# Side-chain requirements of a nanobody against a DUF2267 protein

The target is a DUF2267 domain-containing protein from Carbonactinospora thermoautotrophica, and the sequence used here may represent a single domain of it. The binding site is a largely helical surface where aromatic side chains lie beside acidic ones. The binder is a 122-residue nanobody (VHH). Everything said here about structure and binding derives from computed predictions, not from measurement.

Target sequence: MEYFDFVQRVARRTGLDFDSAEGVAVATLRTLADRLSPQEARQLLAQLPGELRGSVPVTRGVNPLDPQAFVCQVAETEHADRETAREHVQAVFTVVRETVSESEMAEVFEALGQEWTDLLGWRAKPHLG

Starting nanobody: QVQLQESGGGLVQPGGSLRLSCSASGSIAGIRRLGWYRQALGKQRELVANIFDTGKANYIDSVKGRFTISRDNAKNMVYLQMNSLKPEDTAVYFCNAKNFYSRSGGKPEDYWGQGTQVTVSS

Modelled complex:
């Protein structure tokens, strides 16, 4: 998926303009990269558009955020309330799922765990068909 | 801090060309994304084109093939070459520079110029 298409999909799902949707995408992706191991983060980012990948640093540590703490950190990064940040996180993950391979998305879900199901709308087992 | 100043706007007939320039007060070599936005009277500001530090440029469909964005890191300049101008291109054009995080941490760096008027009219 190309950079422009990725950001436009986030914009449509959030009702944001292009610039704001890009910032929202980067905020969620940076928080996700911190939540994953460096190896997991690099594998995920390798399947994202290069413009977004270049805006997301991969850290050496793992920040073991649960779903609520993840949303709170995104809210702080965006300077938004938690309800708004939750909607942004959901929109960005939906577009990530449309962008990356099913096997990569399954690895991300496994790394996050089943407690993320309510936030992301995923099942405990991927529906690999 | 980076300050941006646009120039090169003006009145032009349909089918004409203009080149917009954006001068930065500091180095743009480390700036991830540079762009041009426009705002027509009574409308919201919209993206026109952007260009990344890799040199990759992106355009909205209505200007693709007519407009060209470029950056000159050595001169700290961003350009928008506008060819085959149409009345619907009439707007104030804004230069934008964006990093998604600052050197001091925390907030994204996001800088805007004051704008330059482009009017396409017979």

Residues are numbered sequentially along each chain, without an antibody numbering scheme. In the starting complex, the nanobody's CDR2 loop and nearby framework cover the target's Tyr3, Phe4, Phe18 and Glu51. The CDR1 and CDR3 loops face the target's Asp19, Glu22, Val26, Arg30 and Ser55. All mutations are made in the nanobody, and each candidate is built on and compared with the best design so far, called the reference.

## The CDR1 and CDR3 loops

The first candidate, p.Leu34Val + p.Arg103Pro, alters a CDR1 and a CDR3 residue, neither in steady contact with the target. By the model, it is about as likely to bind as the starting design, which remains the reference. No reliable binding geometry emerges for it, so the tie is weak evidence that these mutations are harmless.

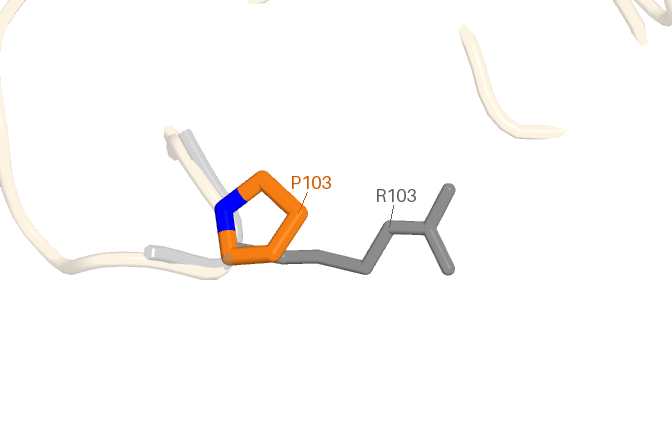
Close-up of p.Arg103Pro, with the old side chain in gray and the new one in orange; target residues, blue in these close-ups, are too distant to appear here. Throughout, dashed lines are the polar contacts of just the one model drawn; the discussion ignores those that don't recur across predictions.

The mutation p.Ile31Phe enlarges a hydrophobic CDR1 residue that has no stable target contact. The predicted likelihood of binding is essentially unchanged, and the mutation is set aside. Phe31 also stays clear of the target, although the nanobody's Phe100 gains a contact with the target's Gly23.

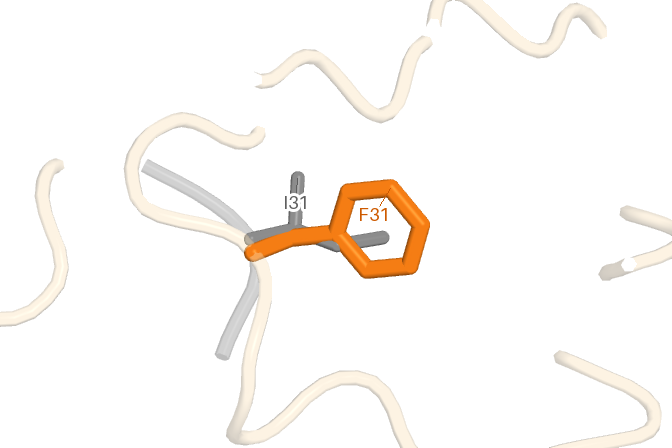
Close-up of p.Ile31Phe, with no target residue near enough to be drawn.

In p.Tyr59Leu + p.Phe100Thr, two aromatic residues are replaced. Tyr59 in CDR2 only grazes the target's Phe4, whereas Phe100 in CDR3 rests against Glu22, Val26 and Ser55 and hydrogen-bonds to Arg30 through its backbone. The model finds this candidate less likely to bind, and it is dropped. It cannot be placed on the target with confidence. Threonine may be too small to cover the surface that phenylalanine occupies, but the mutation at position 59 could also contribute.

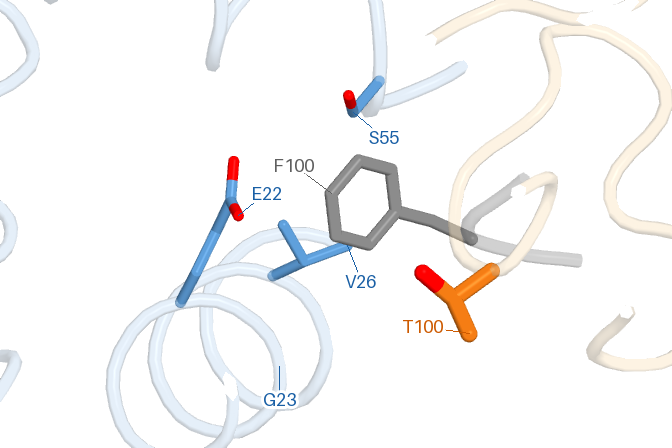
Close-up of p.Phe100Thr with the target's Glu22, Gly23, Val26 and Ser55.

Next, p.Arg32Asp reverses a charge in CDR1. Arg32 lies against the target's Gly54 and forms hydrogen bonds with Ser55 and the backbone of Glu51. Binding becomes less likely, by the model, so the reference stands. The complex has no dependable predicted arrangement. Aspartate is shorter than arginine and adds negative charge near an acidic surface, a change that this particular sequence may be unable to absorb.

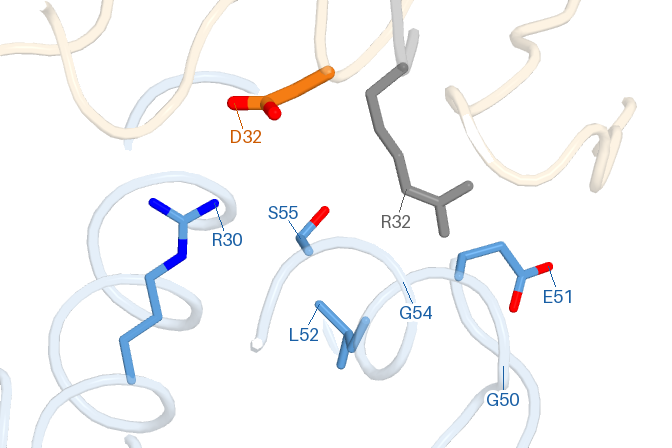
Close-up of p.Arg32Asp with nearby target residues, including Glu51, Gly54 and Ser55.

The mutation p.Asn99Gly removes a CDR3 side chain that has no lasting contact with the target. This candidate is more likely to bind, by the model, and becomes the reference. Gly99 makes no steady contact either, but the interface shifts around it. The nanobody's Tyr101 gains a hydrogen bond to the target's Glu22 and packing against Gly23, while Arg32 forms a salt bridge with Glu22. In exchange, Arg32 leaves Gly54, Phe100 leaves Glu22, and Asn50 loses its hydrogen bond to the target's Tyr3. Glycine allows backbone conformations that other residues disfavor, which may let the loop seat Tyr101 more closely.

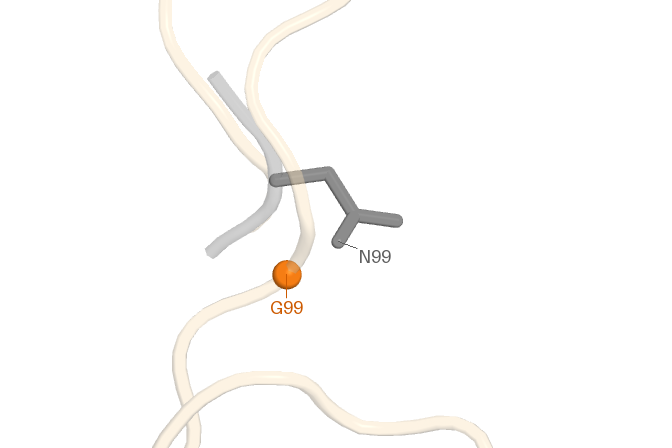
Close-up of p.Asn99Gly, with no target residue within drawing range.

## CDR3 and the adjoining CDR2 surface

The candidate p.Tyr59Arg + p.Tyr101Ser combines a marginal position with a well-connected one. Tyr59 brushes the target's Phe4, while Tyr101 lies across Glu22, Gly23 and Val26 and hydrogen-bonds to Glu22 and the Gly23 backbone. The model rates it far less likely to bind, and neither mutation is kept. Its position on the target is uncertain. Serine retains a hydroxyl but lacks the ring that provides both reach and packing, a plausible cause that cannot be separated from the effect of Arg59.

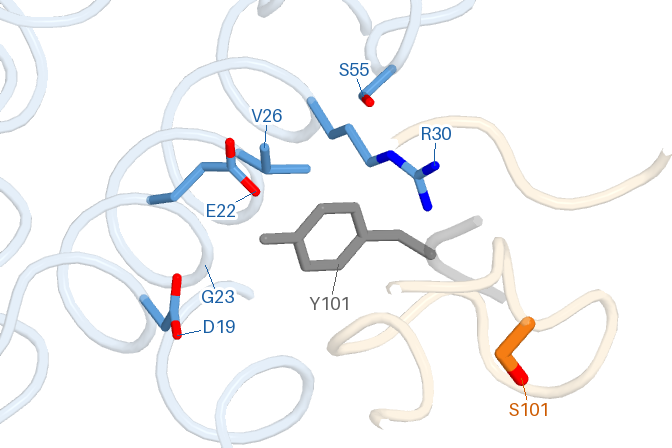
Close-up of p.Tyr101Ser, superimposed on the reference pose, with target residues including Glu22, Gly23 and Val26.

In p.Asn50Tyr + p.Tyr101Asn, the same tyrosine is replaced together with Asn50, a CDR2 residue now only lightly touching the target's Tyr3 and Phe4. Predicted binding is much less likely, and the reference is retained. Again, no trustworthy complex is obtained. The two results together suggest that a small polar residue cannot stand in for Tyr101, although a bulky Tyr50 might also crowd the target's aromatic rings.

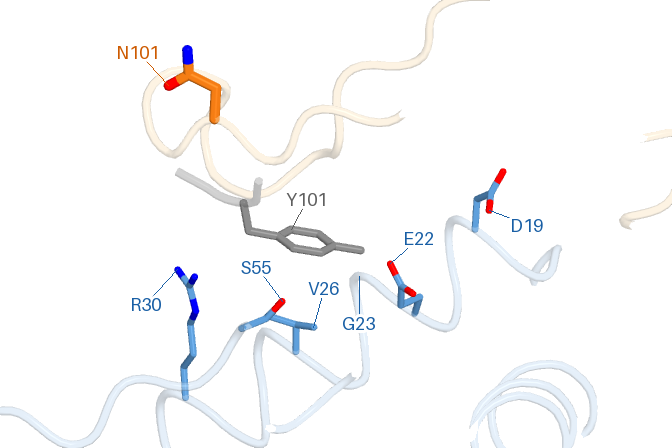
Close-up of p.Tyr101Asn, laid onto the reference pose, with target residues including Glu22, Gly23 and Val26.

The mutation p.Gly106Ser adds a small side chain at a CDR3 position without steady target contact. By the model, binding is about as likely as before, and Gly106 is kept. Serine forms no stable contact, so it appears to be tolerated without contributing.

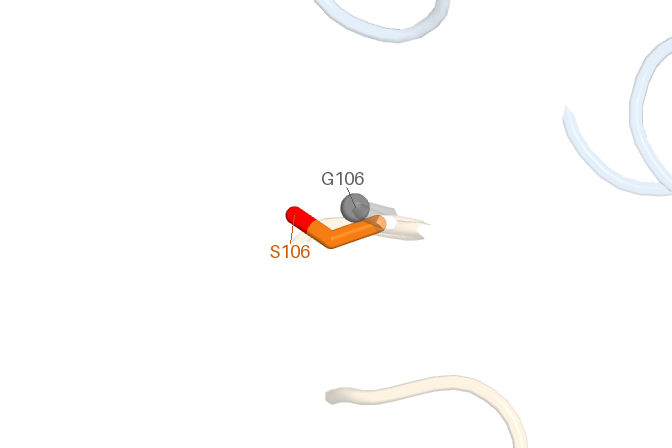
Close-up of p.Gly106Ser, with no target residue close enough to show.

## The CDR1 edge of the interface

The candidate p.Ile31Phe + p.Glu109Asp revisits the CDR1 phenylalanine and shortens an acidic side chain in CDR3. Neither original residue touches the target consistently. The model judges the pair more likely to bind, and both mutations enter the reference. The new residues also lack steady contacts, so the interface offers no explanation. Phe31 alone was neutral in the starting design, but the intervening Gly99 prevents assigning the gain to Asp109.

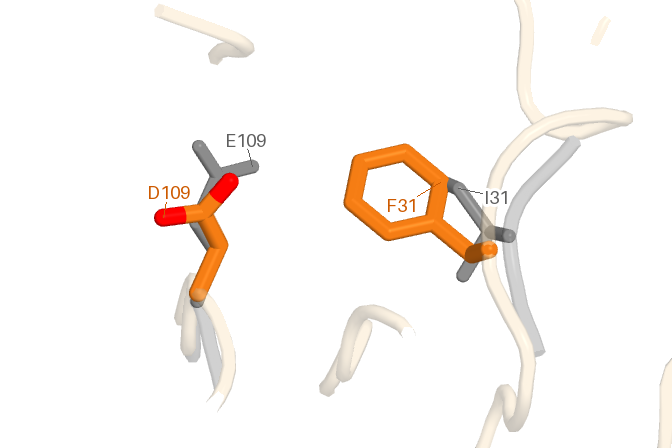
Close-up of p.Ile31Phe + p.Glu109Asp, with no target residue near enough to appear.

In p.Arg32Asp + p.Asp53Ser, the CDR1 charge reversal returns alongside the removal of an acidic group from CDR2. Arg32 at this stage has a salt bridge to the target's Glu22 and hydrogen bonds to Ser55 and the Glu51 backbone, while Asp53 has no steady contact. Binding is more likely, by the model, and this candidate becomes the reference.

Asp32 merely skims Ser55. Around the target's Asp19, the nanobody's Tyr37 gains packing, Lys98 loses packing and Arg33 loses a salt bridge. These shifts do not readily explain the gain. Removing Asp53 may offset the negative charge introduced at position 32, or the mutations adopted earlier may have made Arg32 dispensable. The contrast with p.Arg32Asp alone shows that a mutation's predicted effect can depend on the surrounding sequence.

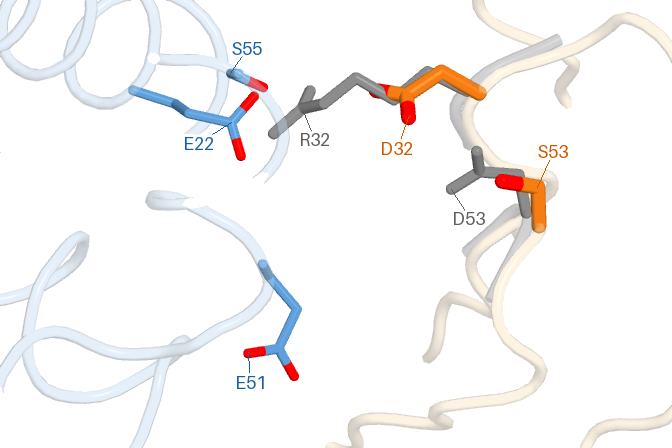
Close-up of p.Arg32Asp + p.Asp53Ser with the target's Glu22, Glu51 and Ser55.

## Contacts around the target's Tyr3 and the interface rim

Two CDR2 residues change in p.Phe52Ser + p.Asn58Pro. Phe52 sits against the target's Tyr3 and Glu51, and Asn58 contacts Tyr3 and Phe4 while hydrogen-bonding to Glu51. The candidate is far less likely to bind, by the model, and is discarded. No convincing docked structure results. Serine gives up an aromatic surface, while proline removes a side-chain amide and constrains the backbone, so either could disrupt this patch.

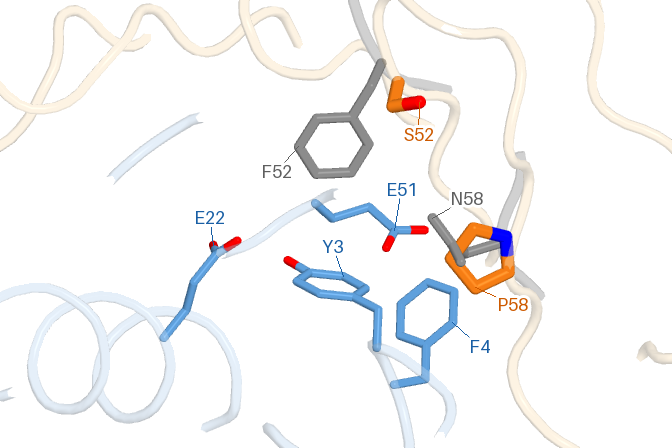
Close-up of p.Phe52Ser + p.Asn58Pro with the target's Tyr3, Phe4, Glu22 and Glu51.

The candidate p.Asp32Thr + p.Gly106Gln alters two peripheral residues, which in the current reference just reach the target's Ser55 and Thr77, respectively. The model makes binding much less likely, leaving the reference in place. Thr32 has no steady contact, while Gln106 packs against and hydrogen-bonds to the target's His79. The nanobody's Tyr101 gains a hydrogen bond to the Gly23 backbone, but Arg33 loses its bond to Tyr3. The new rim contact may pull the nanobody out of its preferred fit, though the contacts do not clearly account for so large a decline.

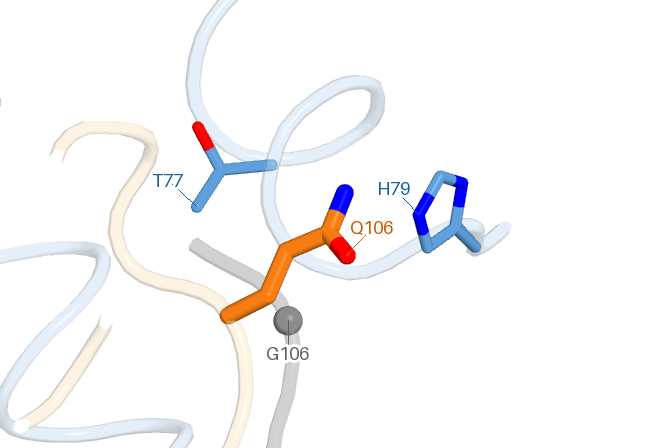
Close-up of p.Gly106Gln with the target's Thr77 and His79.

In p.Arg33Asn + p.Ser102Lys, a positive charge is removed from CDR1 and another is added to CDR3. Arg33 hydrogen-bonds to the target's Tyr3 and forms a salt bridge with Glu22, while Ser102 bonds to Arg30 through its backbone. By the model, the likelihood of binding falls sharply, and the pair is rejected. Lys102 preserves the backbone bond, but Asn33 scarcely reaches Tyr3 or Glu22, and the nanobody's Tyr101 loses both its hydrogen bond and its packing with Glu22. The loss of interactions around Glu22 is the likeliest cause, although placing lysine near the positive Arg30 may add to it.

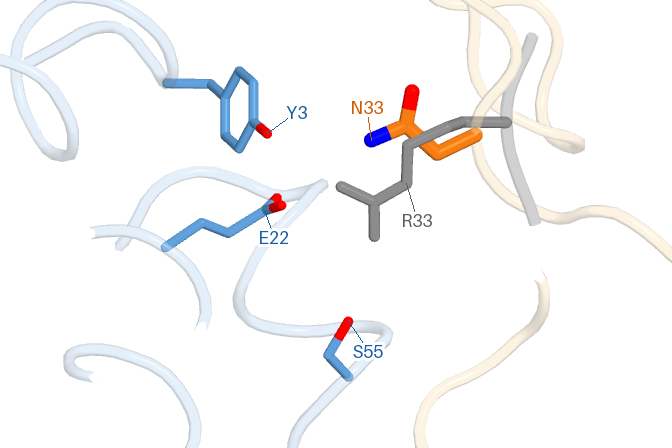
Close-up of p.Arg33Asn with the target's Tyr3, Glu22 and Ser55.

The candidate p.Asn58Phe + p.Ser104Tyr introduces two aromatic rings. Asn58 provides its packing against the target's Tyr3 and Phe4 and its hydrogen bond to Glu51, whereas Ser104 in CDR3 only grazes Thr77. This design is predicted to be far less likely to bind and is not carried forward. The model cannot settle on a reliable complex. A phenylalanine side chain cannot donate the hydrogen bond to Glu51, and either new ring may be too large for its position.

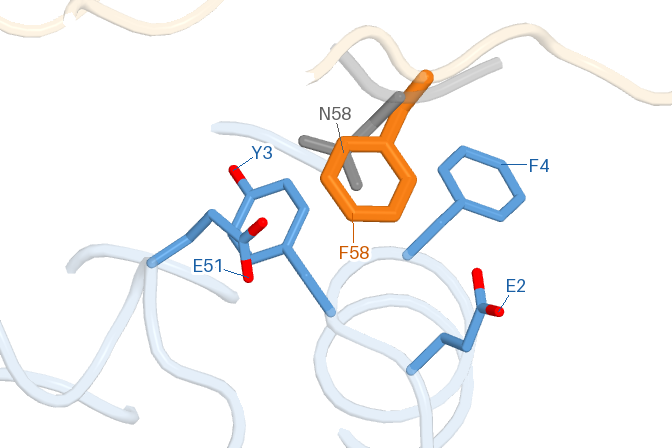
Close-up of p.Asn58Phe with the target's Glu2, Tyr3, Phe4 and Glu51.

In p.Asn58Val + p.Tyr59Ile, branched hydrophobic residues replace the same asparagine and its neighbor, which lightly touches the target's Phe4. Binding is much less likely, by the model, and the reference is unchanged. Val58 packs against Tyr3 and Glu51 but has neither the hydrogen bond nor the Phe4 contact. Ile59 makes no steady contact, and the nanobody's Asn50 also loses Phe4. Proline, phenylalanine and valine all lack the amide of Asn58, which suggests that this group matters, although each is tested only with a second mutation.

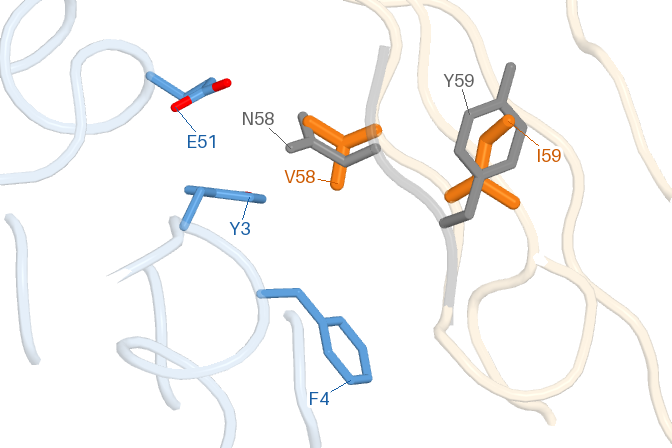
Close-up of p.Asn58Val + p.Tyr59Ile with the target's Tyr3, Phe4 and Glu51.

## The interface as a whole

The best design carries p.Ile31Phe + p.Arg32Asp + p.Asp53Ser + p.Asn99Gly + p.Glu109Asp. By the model, it is far more likely to bind than the starting nanobody, and its interface is predicted with confidence.

Final nanobody: QVQLQESGGGLVQPGGSLRLSCSASGSIAGFDRLGWYRQALGKQRELVANIFSTGKANYIDSVKGRFTISRDNAKNMVYLQMNSLKPEDTAVYFCNAKGFYSRSGGKPDDYWGQGTQVTVSS

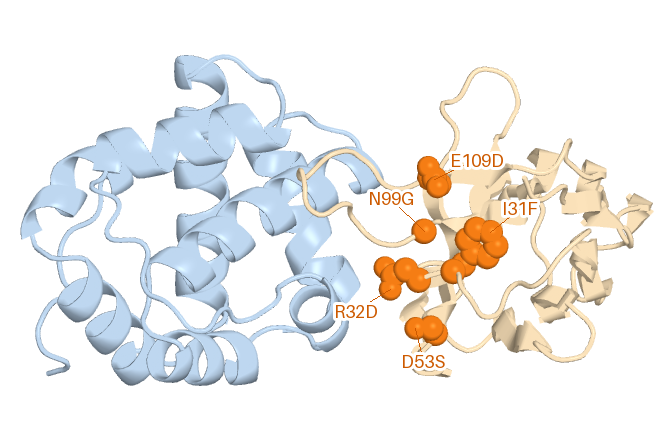
The final complex, with the target in pale blue, the nanobody in pale orange and the side chains that differ from the start as orange spheres.

On the target's aromatic patch, the predictions favor hydrophobic cover combined with well-placed polar groups. The nanobody's Leu47, Asn50 and Ile60 pack against Phe4, with Leu47 also reaching Phe18, and an aromatic residue at position 52 covers Tyr3 and Glu51. Position 58 appears to need a compact hydrogen-bond donor such as asparagine, which touches Tyr3 and Phe4 while bonding to Glu51.

The target's acidic residues are matched by long, positive side chains: Arg33 with Glu22, Lys56 with Glu51, and Lys98 with Asp19, which also accepts a hydrogen bond from the nanobody's Tyr37. Position 101 favors tyrosine, whose ring covers the target's Gly23, Val26 and Ser55 while the residue bonds to Glu22. Beside it, the backbone of Ser102 engages Arg30. Several of these contacts are never varied, so their importance is inferred from the structure alone.

The predictions argue against shrinking the aromatic residues at positions 52, 100 and 101, neutralizing Arg33, making position 58 nonpolar, or adding bulk at 104 and 106, with the caveat that all this evidence comes from paired mutations. They favor preserving the central contacts while adjusting residues with little or no direct contact, as with glycine at 99, and they support aspartate at 32 only in the later sequence that also carries Ser53.